Researcher: This site on a Trm112 family protein from Chloroflexota mixes exposed leucines with charges of both signs. How does a nanobody cover the greasy parts without stranding the charges?

The target is: MSIGPNTQRLLEEDLLRCPACVTDPERRQAEQDPGRLALVHDAWLVCQSPGCGRKYPIRNDIPVLLISEGDRYRDVSVENLGKP

The starting nanobody is: QVQLVESGGGLVRTGGSLRLSCAASGSIVTIDVAKWYRQAPGLQREWIATIFLGRLDKYASSVEGRFTGSRENEETVYLYLNNLEPEDTAVYYCEVVIFENMEFYWGQGTQVTVSS

Modeller: Structures are computed, and each edit's effect is inferred from the predicted interface, not measured. Numbering runs sequentially along each chain, without an antibody scheme. Edits are always to the binder, and each candidate is built on and compared with the best design so far.

Researcher: What does R55Y in CDR2 do, together with F104H in CDR3?

Modeller: The candidate ranks worse. R55 has no steady partner at the start, while F104 rests on target N6, R9 and L10. With both changed, the pose is uncertain, and neither can be blamed alone.

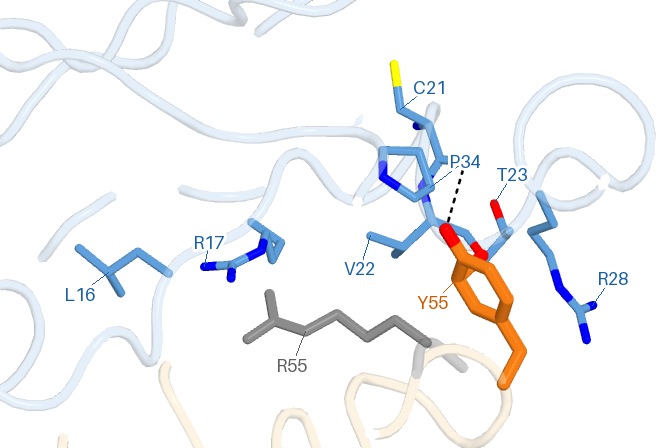
R55Y near target R17, V22 and R28, with the old side chain gray, the new orange and target residues blue. Throughout, dashed lines are the polar contacts of just the one model drawn; the text follows the consensus of the predictions, so the two can differ.

Researcher: And F104A alone?

Modeller: It ranks lower, with no reliable pose. A methyl group probably cannot replace the ring's cover over target L10 and the stem of R9.

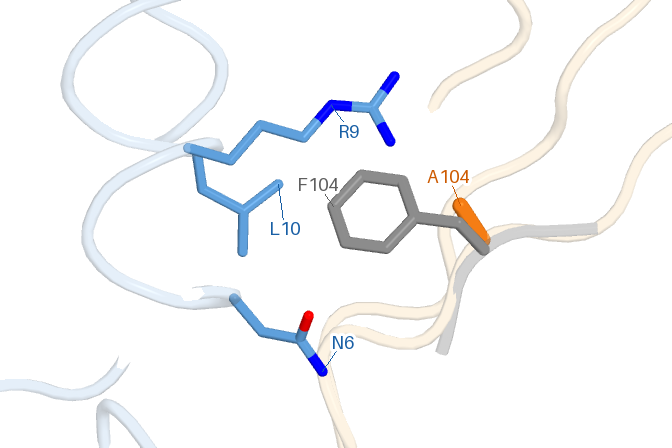
F104A laid onto the earlier pose, with target N6, R9 and L10.

Researcher: What about K35D in CDR1?

Modeller: Predicted affinity decreases, and the placement is doubtful. K35 forms a salt bridge with target E13, despite lying near R9. Aspartate would plausibly turn that attraction into repulsion.

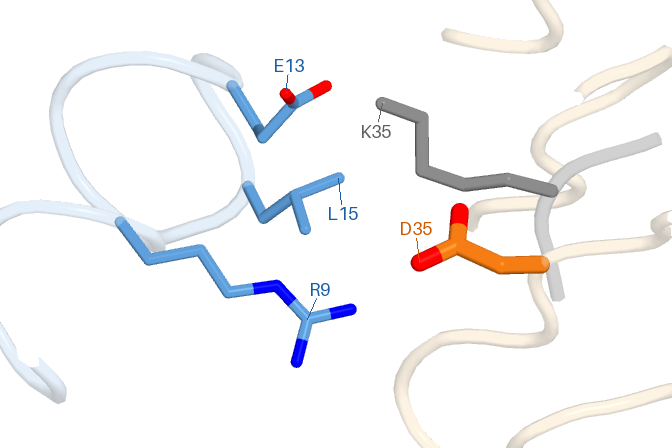
K35D with target R9, E13 and L15.

Researcher: How does E95Q in CDR3 fare?

Modeller: It scores below the start. E95 pairs with target R9, and glutamine keeps the shape without the charge. No dependable pose emerges, suggesting the charge matters.

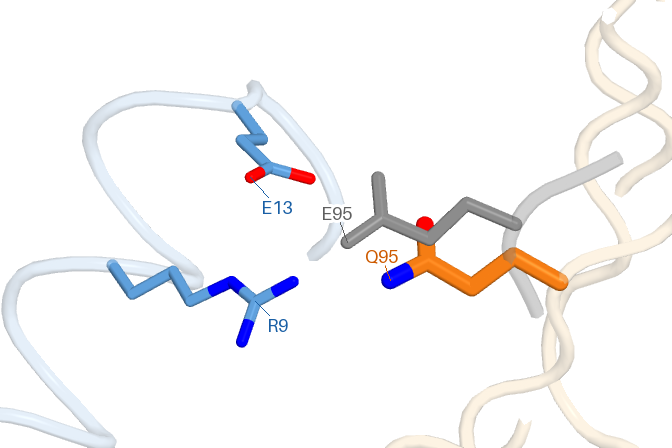
E95Q with target R9 and E13.

Researcher: Suppose K35Y comes with M102K in CDR3?

Modeller: That is computed to be unfavorable, with an unsettled pose. Tyrosine cannot keep the salt bridge to target E13, and lysine brings charge where methionine touches target L10, I62 and P63. Either could be responsible.

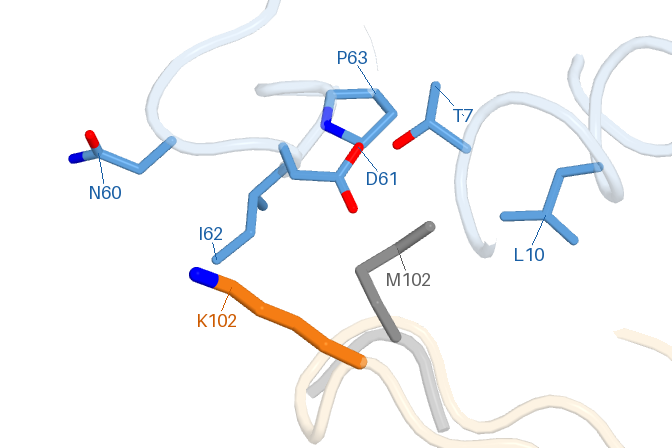
M102K laid onto the earlier pose, with target L10, I62 and P63.

Researcher: And E95S?

Modeller: It ranks worse, again without a trustworthy pose. Like glutamine, serine offers target R9 no countercharge.

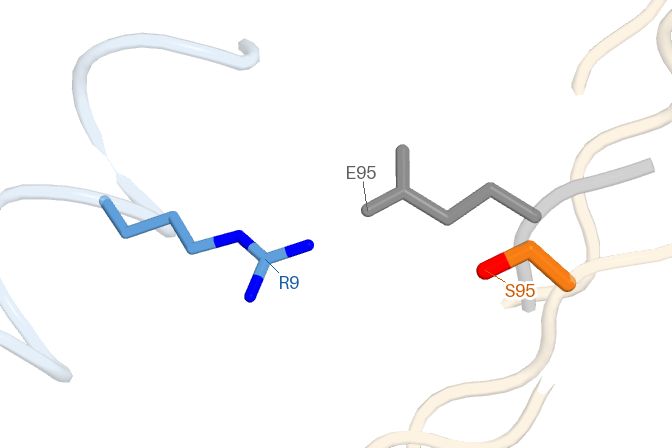
E95S with target R9.

Researcher: What happens with M102A?

Modeller: This ranks higher and becomes the best design so far. Alanine keeps the backbone hydrogen bond to target N6 and the contact with I62, giving up L10 and P63. Perhaps a small side chain lets the loop settle more easily.

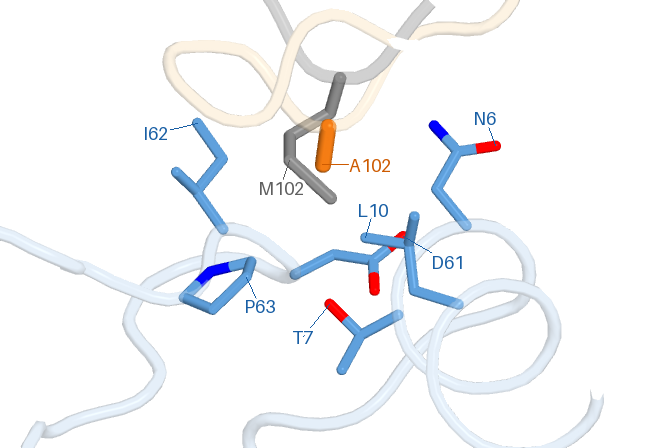
M102A with target N6, L10, I62 and P63.

Researcher: Then R55E?

Modeller: It scores below the M102A design. There, R55 lies against target R17, hydrogen-bonds to the D14 backbone and pairs with D33. Glutamate pairs with target R28 instead, the pose shifts, and A102 leaves target I62. The new salt bridge apparently does not compensate.

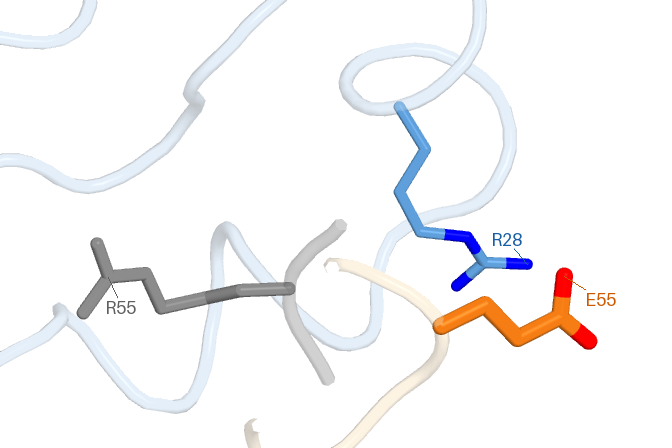
R55E with target R28, the old binder laid onto the new pose.

Researcher: What about V33I in CDR1 with R55G?

Modeller: The pair ranks lower. The binder sits differently, with residue 33 touching target L10 instead of L15, and glycine keeps none of arginine's contacts. The two effects cannot be separated.

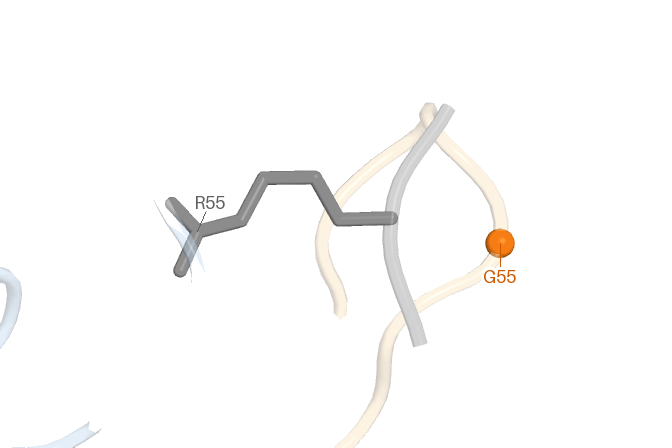
R55G with the old binder laid onto the new pose and no target residue near enough to draw.

Researcher: And E103R in CDR3?

Modeller: Predicted affinity increases, so E103R is carried forward with M102A. Either side chain only grazes target N6, and A102 loses its hydrogen bond there. The contacts do not explain the gain.

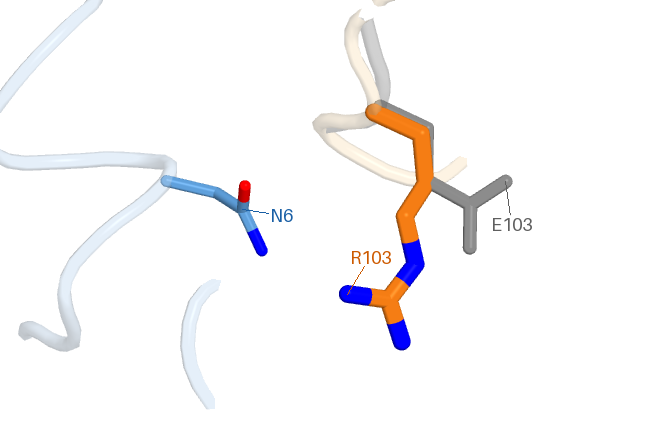
E103R with target N6.

Researcher: How does F104D do?

Modeller: It ranks far worse. The ring now covers target R9, L10 and L15, whereas aspartate holds nothing steadily. The bridge from E95 to target R9 also goes. A small, charged group seems ill suited to this greasy patch.

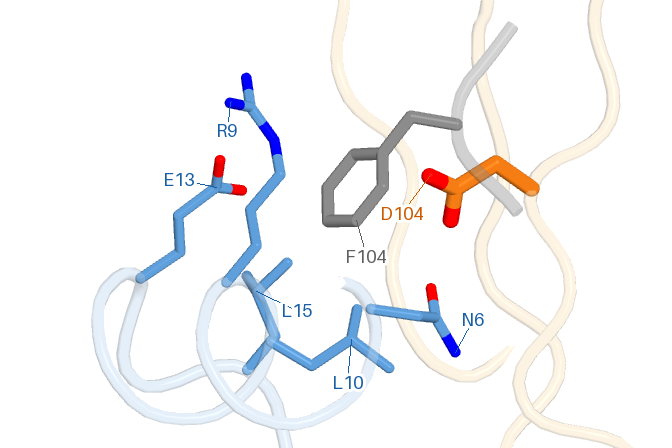
F104D with target R9, L10 and L15.

Researcher: What about R55K?

Modeller: It scores below the best design so far. Lysine stays against target R17 and gains a salt bridge with D33, but loses arginine's backbone hydrogen bond, here to target L15. Positive charge alone seems insufficient.

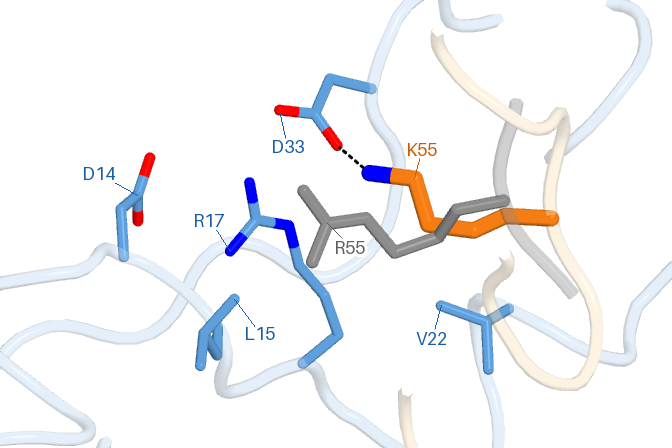
R55K with target L15, R17 and D33.

Researcher: And R55H with N101I in CDR3?

Modeller: Together they rank lower. Histidine gives up target L15 and R17 and merely brushes R28, while residue 101 skims target I62 before and after. Losing arginine is a plausible cause, though not isolated.

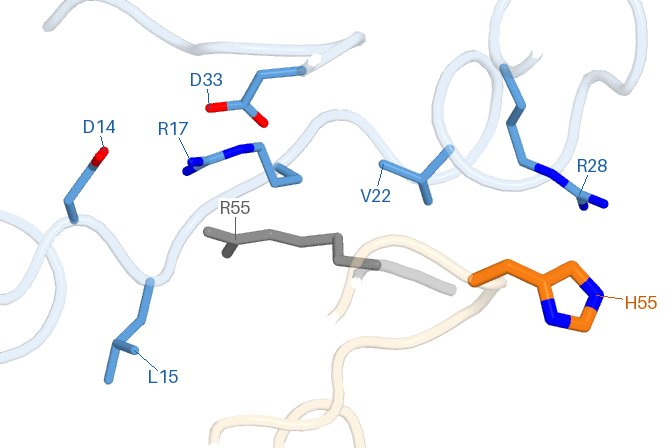
R55H with target L15, R17 and R28.

Researcher: What does A102L do?

Modeller: Predicted affinity decreases sharply. Leucine adds target L10 and P63 to the I62 contact and restores the backbone bond to N6. However, F99 loses target L10 and F104 loses target L15. As with methionine, bulk here may displace more useful packing.

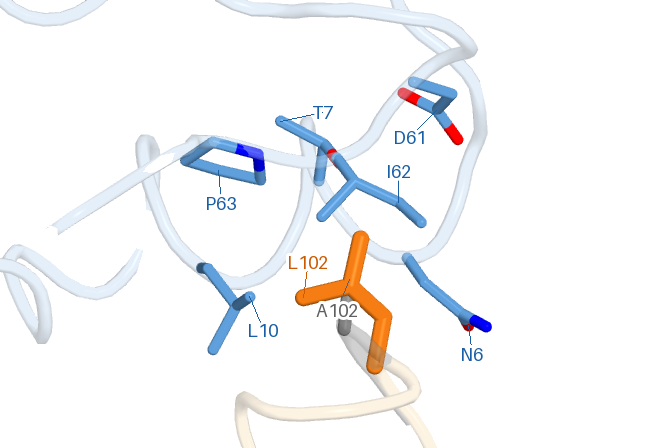
A102L with target N6, L10, I62 and P63.

Researcher: What about G54W in CDR2 with F99I in CDR3?

Modeller: This candidate ranks far higher, and both edits are kept. Glycine hardly reaches target V22 and R28, while tryptophan lies on V22 and T23 and makes a backbone hydrogen bond with R28. Residue 99 drops target L10 and L65 but keeps L16. The indole's broad surface may help, but neither edit appears alone.

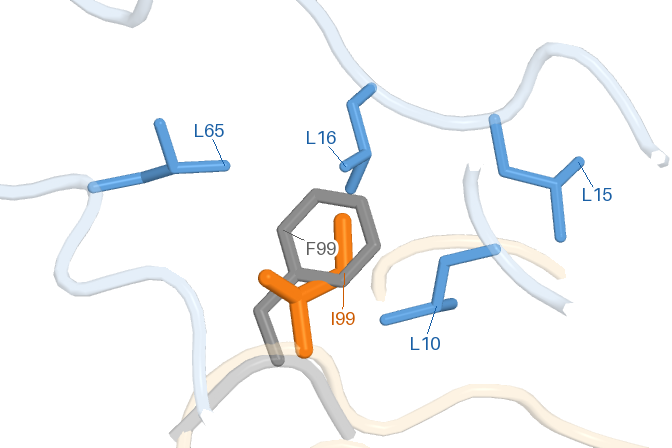
F99I with target L10, L15, L16 and L65.

Researcher: And F104Y?

Modeller: It ranks about level, so F104 stays. Tyrosine keeps the packing on target R9, L10 and L15 and adds a hydrogen bond to E13. That bond may only repay the cost of taking these polar groups out of water.

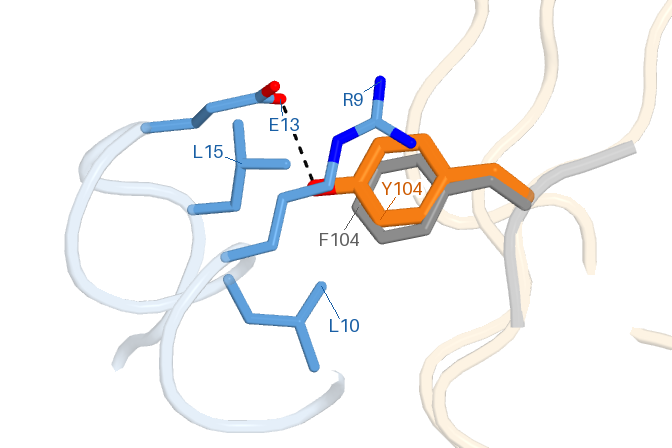
F104Y with target R9, L10, E13 and L15.

Researcher: How about W54A with F104L?

Modeller: That scores far below the best design so far. In a shifted pose, alanine touches target V22, R28 and P34 but loses T23 and the hydrogen bond. Leucine misses target L15, and I99 and A102 leave target L16 and I62. Both rings may matter, in unknown shares.

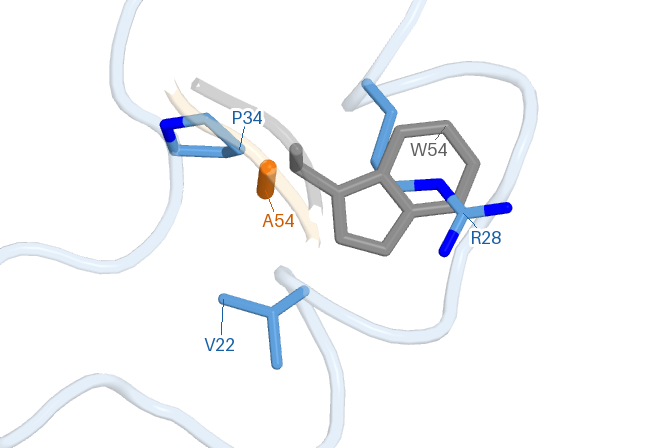
W54A with target V22, R28 and P34, the old binder laid onto the new pose.

Researcher: And R55G alone?

Modeller: It is computed to be unfavorable. Arginine's bond to the target D14 backbone and its packing on R17 vanish, leaving a faint touch on R28. W54 also trades target T23 for R17, so arginine may help position its neighbor.

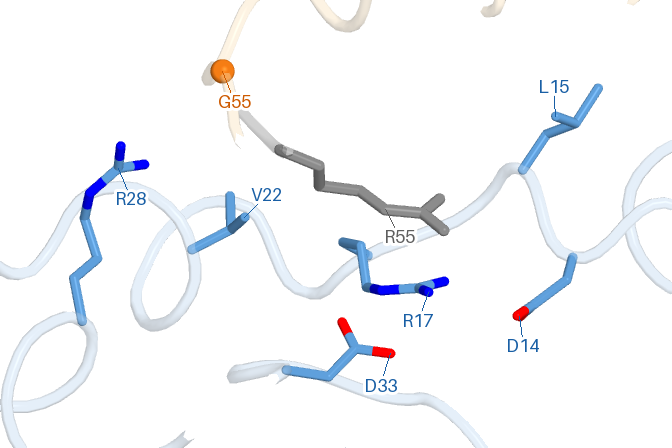
R55G with target D14, R17 and R28.

Researcher: Which design is best overall?

Modeller: The one carrying G54W, F99I, M102A and E103R. It ranks far above the start, with a confidently predicted interface.

Its sequence is: QVQLVESGGGLVRTGGSLRLSCAASGSIVTIDVAKWYRQAPGLQREWIATIFLWRLDKYASSVEGRFTGSRENEETVYLYLNNLEPEDTAVYYCEVVIIENARFYWGQGTQVTVSS

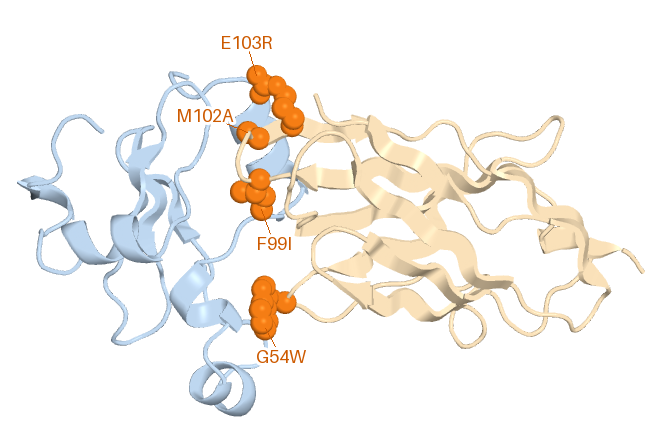
The final complex, target pale blue and binder pale orange, with changed side chains as orange spheres.

Researcher: What does this target want from a binder?

Modeller: The predictions favor a hydrophobic center with matched charges beside it. Binder position 104 needs phenylalanine or tyrosine over target R9, L10 and L15, while V33, V97 and I99 cover target L15 and L16. Binder K35 and E95 supply countercharges for target E13 and R9.

In CDR2, they favor arginine at 55, reaching the target backbone around D14, and tryptophan at 54 over target V22 and T23, though its gain is shared with F99I. Position 102 does best small, against target I62, and arginine at 103 is preferred for unclear reasons.

They disfavor bulk at 102, alanine or aspartate at 104, replacing R55, and removing or reversing the paired charges. An added contact is no guarantee of higher predicted affinity, especially when neighboring residues lose theirs.